A minibinder for a DUF3263 domain-containing protein from Ilumatobacteraceae

Target sequence: MLSERHAAMLDFERSWWSNEEPRDQVVRARFQCSPEEYHAELAAVLADPDALGHDPLVVRRLKRLRLRARKLRIDRDATAGSGDTGPA

Starting binder, 66 residues: SIDLESMSEDEIIDEAVEGMEEFVLIAKAAGTPSSYISSQASLFKKGLKKKDFKAVFKLLDFLLSQ

Here is the predicted structure of the unmutated complex.
């Protein structure tokens, strides 16, 4: 069962771009943790099968973003000394 | 290529947010100053609040074409 805290985290992720609240300020005040701690806890929320049932749009979007971030980091590390990996 | 007429408002917002999140990710990796990223995020949020999706996607197209 998704906790009230984890549900509130998904609700925040759904609405925060529609509001003018600074993200890091809200994370510290509302969730009482650092942005880094929030990021790690959000990963646990996304792994909870009840999260998908709570908000499938947000959950799927956040999973895509994290995959994109991992791929970008891997690509950057792989090209750090090279500079050309594109096909012609 | 986004067909806004076939999408719910929640789906339109989700697509826009995904584009903005992608911009932020790429920009941080490229060393773009955080002040520039924040100012673009502010314009994006204002467009979303007004539900001016045409302006929002025009902004995203500009940001992601750099």
């Amino acid at each position: 069962m998704l906790s009230e805290r984890h549900a509130a985290m998904l609700d925040f992720e759904r609405s925060w771009w529609s509001n003018e609240e600074p993200r890091d300020q809200v994370v510290r005040a509302r969730f009482q943790c650092s942005p880094e701690e929030y990021h790690a806890e959000l990963a646990a929320v996304l792994a909870d099968p009840d999260a998908l049932g709570h908000d499938p749009l947000v959950v799927r979007r956040l999973k895509r973003l994290r995959l994109r971030a991992r791929k970008l980091r891997i690509d950057r590390d792989a090209t750090a000394g090279s500079g050309d990996t594109g096909p012609a | 290529s986004i067909d806004l007429e076939s999408m719910s408002e929640d789906e339109i917002i989700d697509e826009a947010v995904e584009g903005m999140e992608e911009f932020v990710l790429i920009a941080k990796a490229a060393g773009t100053p955080s002040s520039y990223i924040s100012s673009q995020a502010s314009l994006f949020k204002k467009g979303l609040k007004k539900k001016d999706f045409k302006a929002v996607f025009k902004l995203l197209d500009f940001l992601l074409s750099q």

The site on the target pairs two tryptophans, W16 and W17, with a helical face on which R61, R64 and R68 lie among L57, L65, A69 and L72. Helix 1 of the starting binder presents acidic side chains to these arginines, while helix 2 lies against the tryptophans. All structures and effects on binding described here are computed, so they are plausible estimates rather than measurements.

1. L48->R, in binder helix 2, leaves predicted binding about unchanged. Leucine rests against target W17, whereas arginine only grazes it, and binder K45 loses contact with target W16. These losses appear to cost little, and the starting design remains the running best.

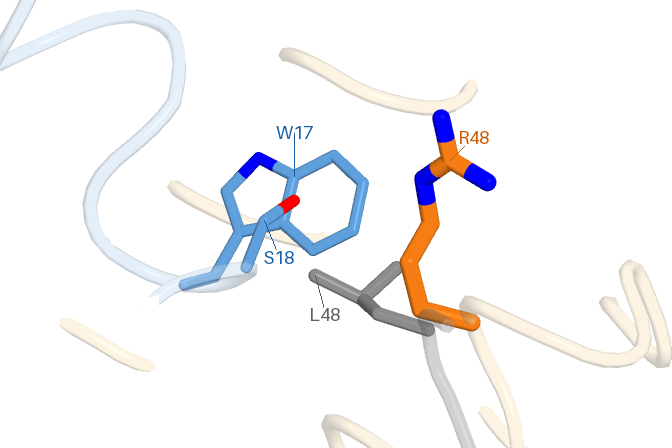
L48->R near target W17 and S18, with the old side chain gray, the new one orange and target residues blue. The close-ups each come from a single predicted structure, whose polar contacts are dashed; only those that persist from model to model count as bonds in the text.

2. With E11->N in helix 1, the design ranks about the same. Asparagine largely gives up the glutamate's contact with target L57, while binder L25 picks up target L65. Position 11 seems to contribute little, and the change is not kept.

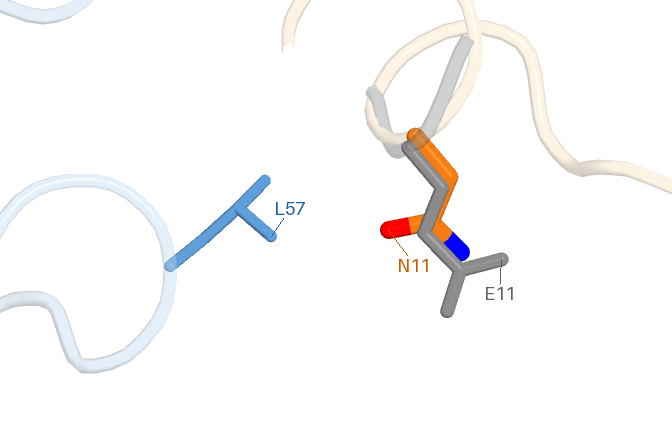
E11->N beside target L57.

3. F44->P, in helix 2, ranks far worse and is dropped. Phenylalanine lies against target W17, but the variant cannot be placed reliably. Proline removes an aromatic surface and a backbone hydrogen-bond donor, so it may damage both the packing and the helix.

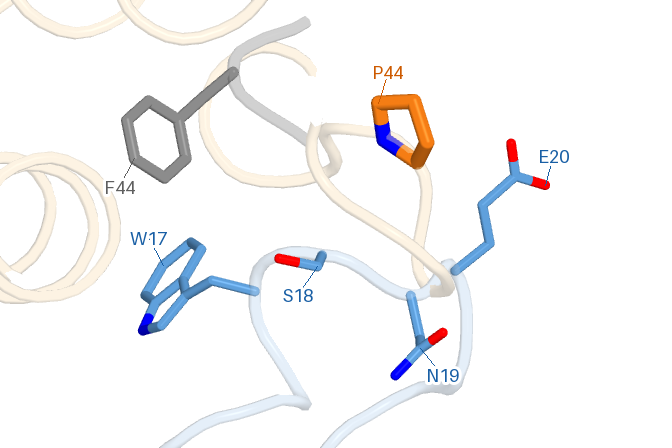
F44->P, overlaid on the earlier pose, with target W17, S18, N19 and E20.

4. V17->Y, in helix 1, gives a poorer predicted binder and is set aside. Valine fits against target W17 and R61; with tyrosine, no dependable arrangement emerges. A large, rigid ring may be hard to accommodate between those side chains.

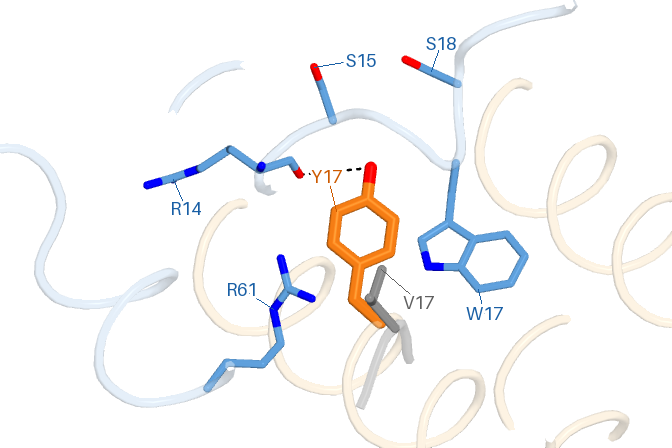
V17->Y among target R14, W17 and R61.

5. Together, D10->E, E11->L, L25->F and F44->Q are computed to be strongly unfavorable, and none is kept. Beforehand, binder D10 forms a salt bridge with target R14, and binder E11, L25 and F44 meet the target at L57, around L72 and at W17, respectively. The variant's placement is uncertain, and no single change can be blamed.

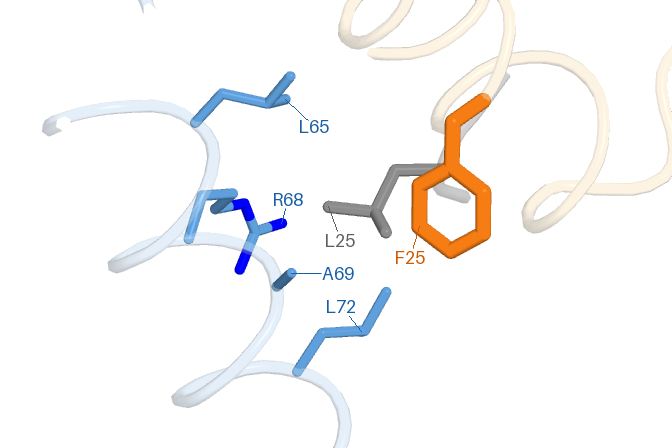
L25->F, overlaid on the earlier pose, with target L65, R68, A69 and L72.

6. D14->N, in helix 1, greatly improves predicted binding and becomes the running best. Aspartate forms a salt bridge with target R61. Asparagine hydrogen-bonds to that arginine instead, and also leans on target L57 and bonds to its backbone. An amide can donate a hydrogen bond where a carboxylate cannot, which may explain the gain in this particular design.

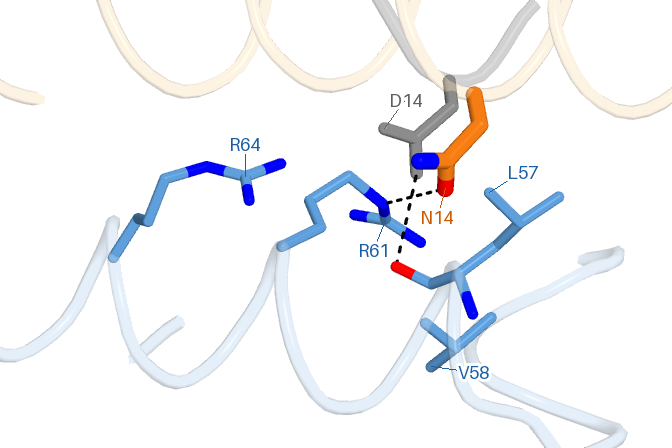
D14->N with target L57, V58, R61 and R64.

7. The combination E11->K, N14->K, E22->D and A29->I, all in helix 1, ranks far lower and is discarded. It replaces the amide bonded to target L57 and R61, shortens the acid paired with target R68, and adds bulk near target R76. No reliable complex results. Lysines facing an arginine-rich surface may be repelled, though that effect is not isolated.

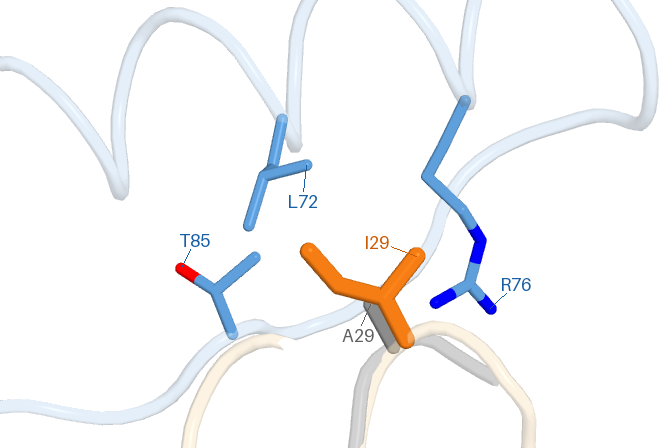
A29->I, overlaid on the earlier pose, near target L72 and R76.

8. V17->N, E22->T, K28->G and A41->I together rank better, and all enter the running best. Binder N17 keeps valine's contacts with target W17 and R61, and I41 in helix 2 still meets W17. Binder T22 touches target R68 without the former salt bridge, while position 28 has no stable contact before or after. The contacts do not explain the gain.

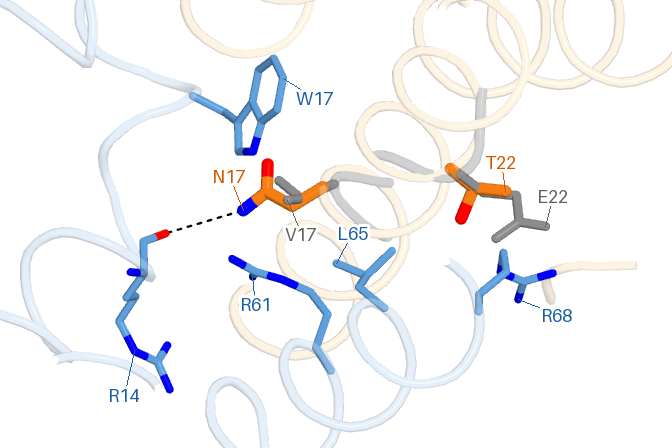
V17->N and E22->T with target R14, W17, R61, L65 and R68.

9. L48->M yields a far better predicted binder and is carried forward. Methionine lies against target W17 as leucine does, but the surroundings shift. Binder I13 now reaches W17, while binder N17 and M20 turn from W17 to target W16, the asparagine through a hydrogen bond. Binder E11 slips away from target L57. The flexible, unbranched methionine may let the helices settle more closely around the tryptophans.

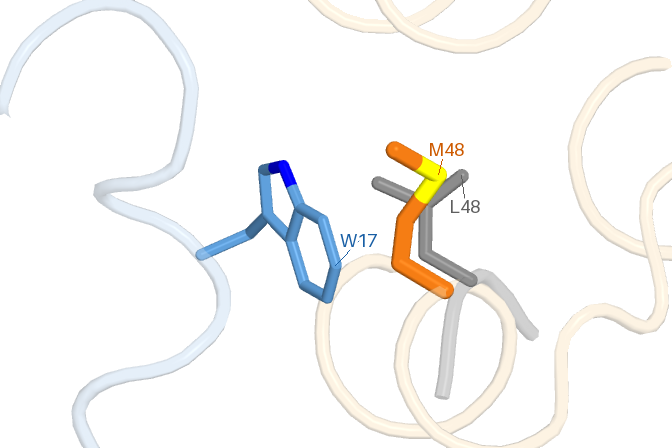
L48->M beside target W17.

10. Predicted binding is sharply reduced by N17->D, E18->D, L25->F and F44->Y, so the running best stands. In that design, binder N17 bonds to target W16 and the R14 backbone, binder E18 pairs with target R64, and binder L25 and F44 provide nonpolar packing. The variant has no trustworthy placement, leaving the cause unresolved.

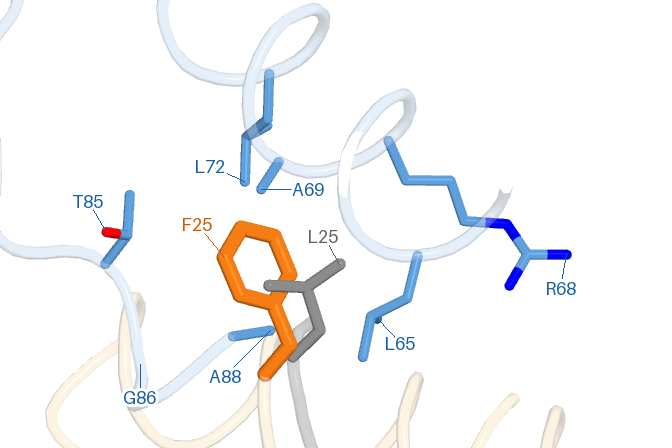
L25->F among target L65, R68, A69 and L72.

11. K45->I, in helix 2, ranks lower and is not retained. Both side chains lie along target W16 and W17, but only lysine hydrogen-bonds to the target's loop backbone at N19 and E21. New bonds from binder E21 and T22 to target W16 and R68 apparently fail to make up for the missing amino group.

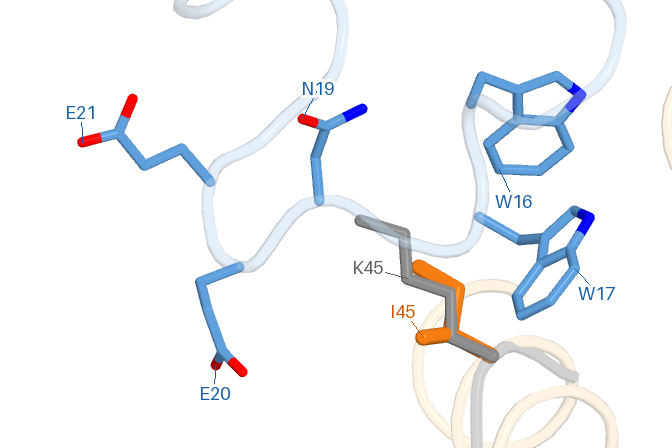
K45->I with target W16, W17, N19, E20 and E21.

12. N17->Q is computed to be highly unfavorable and is dropped. Glutamine keeps the bond to the target's R14 backbone but loses the one to W16, touching W17 instead. Binder M20 and I41 also leave W16, and binder I13 leaves W17. Despite new contacts elsewhere, the longer amide seems to upset the fit around the tryptophans.

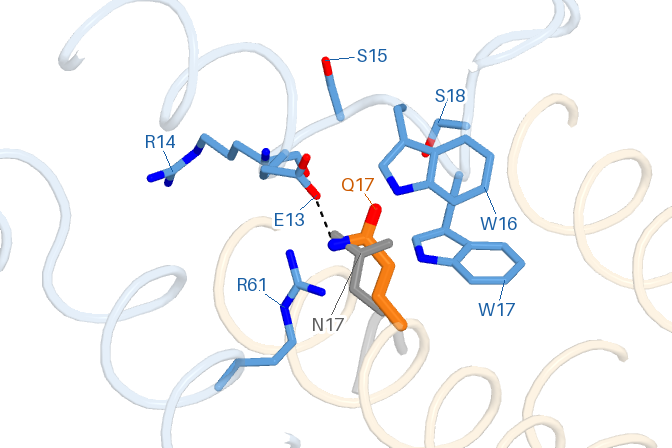
N17->Q among target R14, W16, W17 and R61.

13. The reversal N14->D ranks about level with the running best, which keeps asparagine. Aspartate regains the salt bridge to target R61 and still touches target L57, though without the backbone bond; binder T22 gains a hydrogen bond to target R68. The amide's advantage in round 6 therefore appears to depend on the rest of the interface.

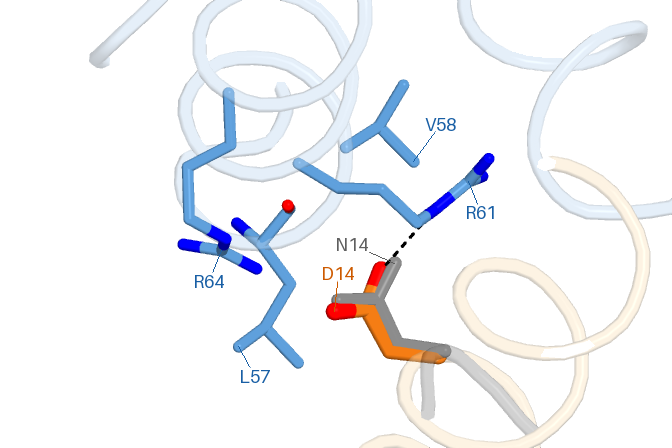
N14->D with target L57, V58, R61 and R64.

14. I13->M, N14->V, K45->L and M48->E make a much poorer predicted binder, and none is adopted. Binder positions 14 and 45 lose their hydrogen-bonding groups, and a charge replaces the methionine against target W17. Any of these could matter, as could the change at 13, but the modelled complex is too uncertain to tell.

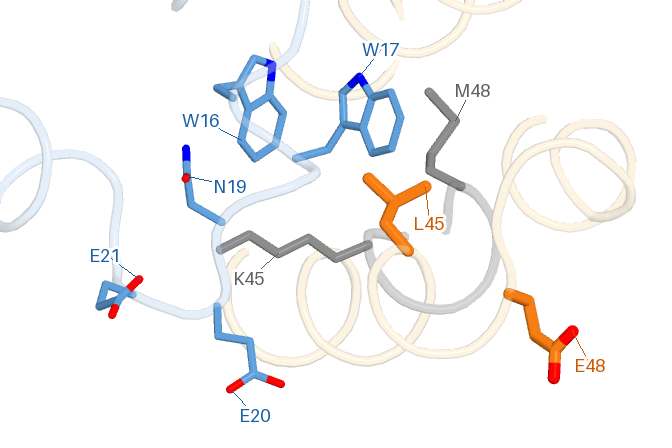
K45->L and M48->E, overlaid on the earlier pose, with target W16, W17 and N19 to E21.

15. With E11->R, I13->F, E21->R and F44->Y, the design ranks far worse and is set aside. Binder E21, although near the like charge of target E13, forms a salt bridge with target R61, which an arginine might repel. The larger residues at 13 and 44 could also crowd the target's tryptophans. Without a reliable placement, both ideas remain conjecture.

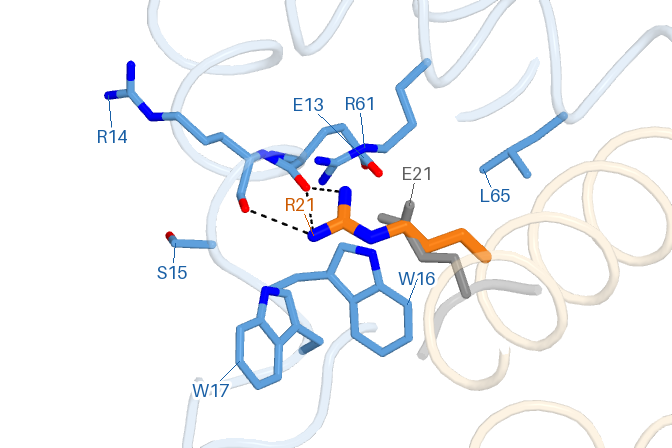
E21->R among target E13, W16, W17, R61 and L65.

16. N17->M leaves predicted binding essentially unchanged, and asparagine stays. Methionine trades the hydrogen bonds for packing against target W16 and W17 and still meets target R61, while binder F44 loses both tryptophans and binder M20 loses W16. Nonpolar contact can apparently substitute here, so length alone is unlikely to explain the glutamine result.

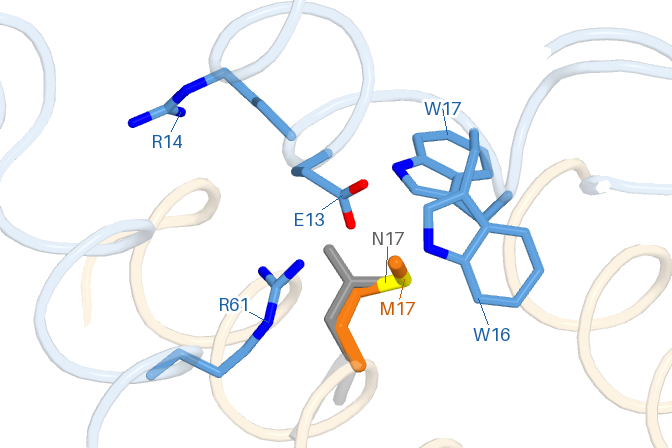
N17->M among target R14, W16, W17 and R61.

17. E18->Y, in helix 1, is computed to be roughly neutral and is not kept. Tyrosine gives up the salt bridge to target R64 but spreads across target R61, R64 and L65. The ring's broader contact may offset the lost charge pair.

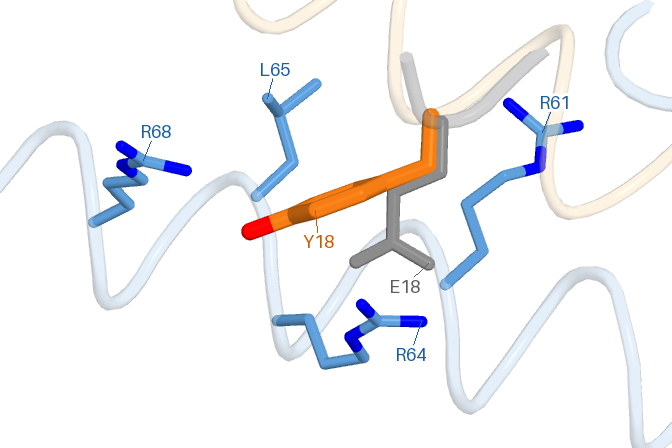
E18->Y with target R61, R64, L65 and R68.

The overall best design comes from round 9 and carries D14->N, V17->N, E22->T, K28->G, A41->I and L48->M. It ranks far higher than the start, and its interface is predicted with confidence.

Final sequence: SIDLESMSEDEIINEANEGMETFVLIAGAAGTPSSYISSQISLFKKGMKKKDFKAVFKLLDFLLSQ

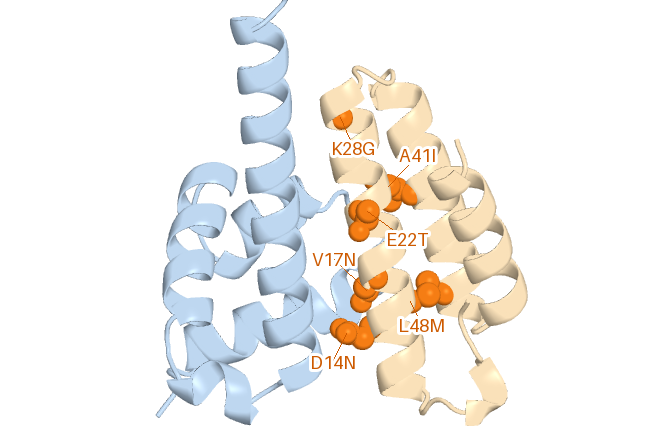
The final complex, with the target pale blue, the binder pale orange and side chains that differ from the start as orange spheres.

The predictions favor a binder that encloses target W16 and W17 in nonpolar side chains, here I13, M20, I41, F44 and M48, with the clearest gain from methionine at 48. Lysine is preferred to isoleucine at binder position 45, probably because it both covers the rings and bonds to the adjoining loop. Position 17 accepts either asparagine or methionine.

Along the target's arginine-rich helix, the favored binder offers asparagine or aspartate at 14, glutamate or tyrosine at 18, and retains E21 and L25, although neither of those is tested alone. Individual salt bridges often appear replaceable. The predictions argue against proline at 44 and against tyrosine or glutamine at 17. More tentatively, since the evidence comes only from combined changes, they also disfavor added positive charge facing the target's arginines.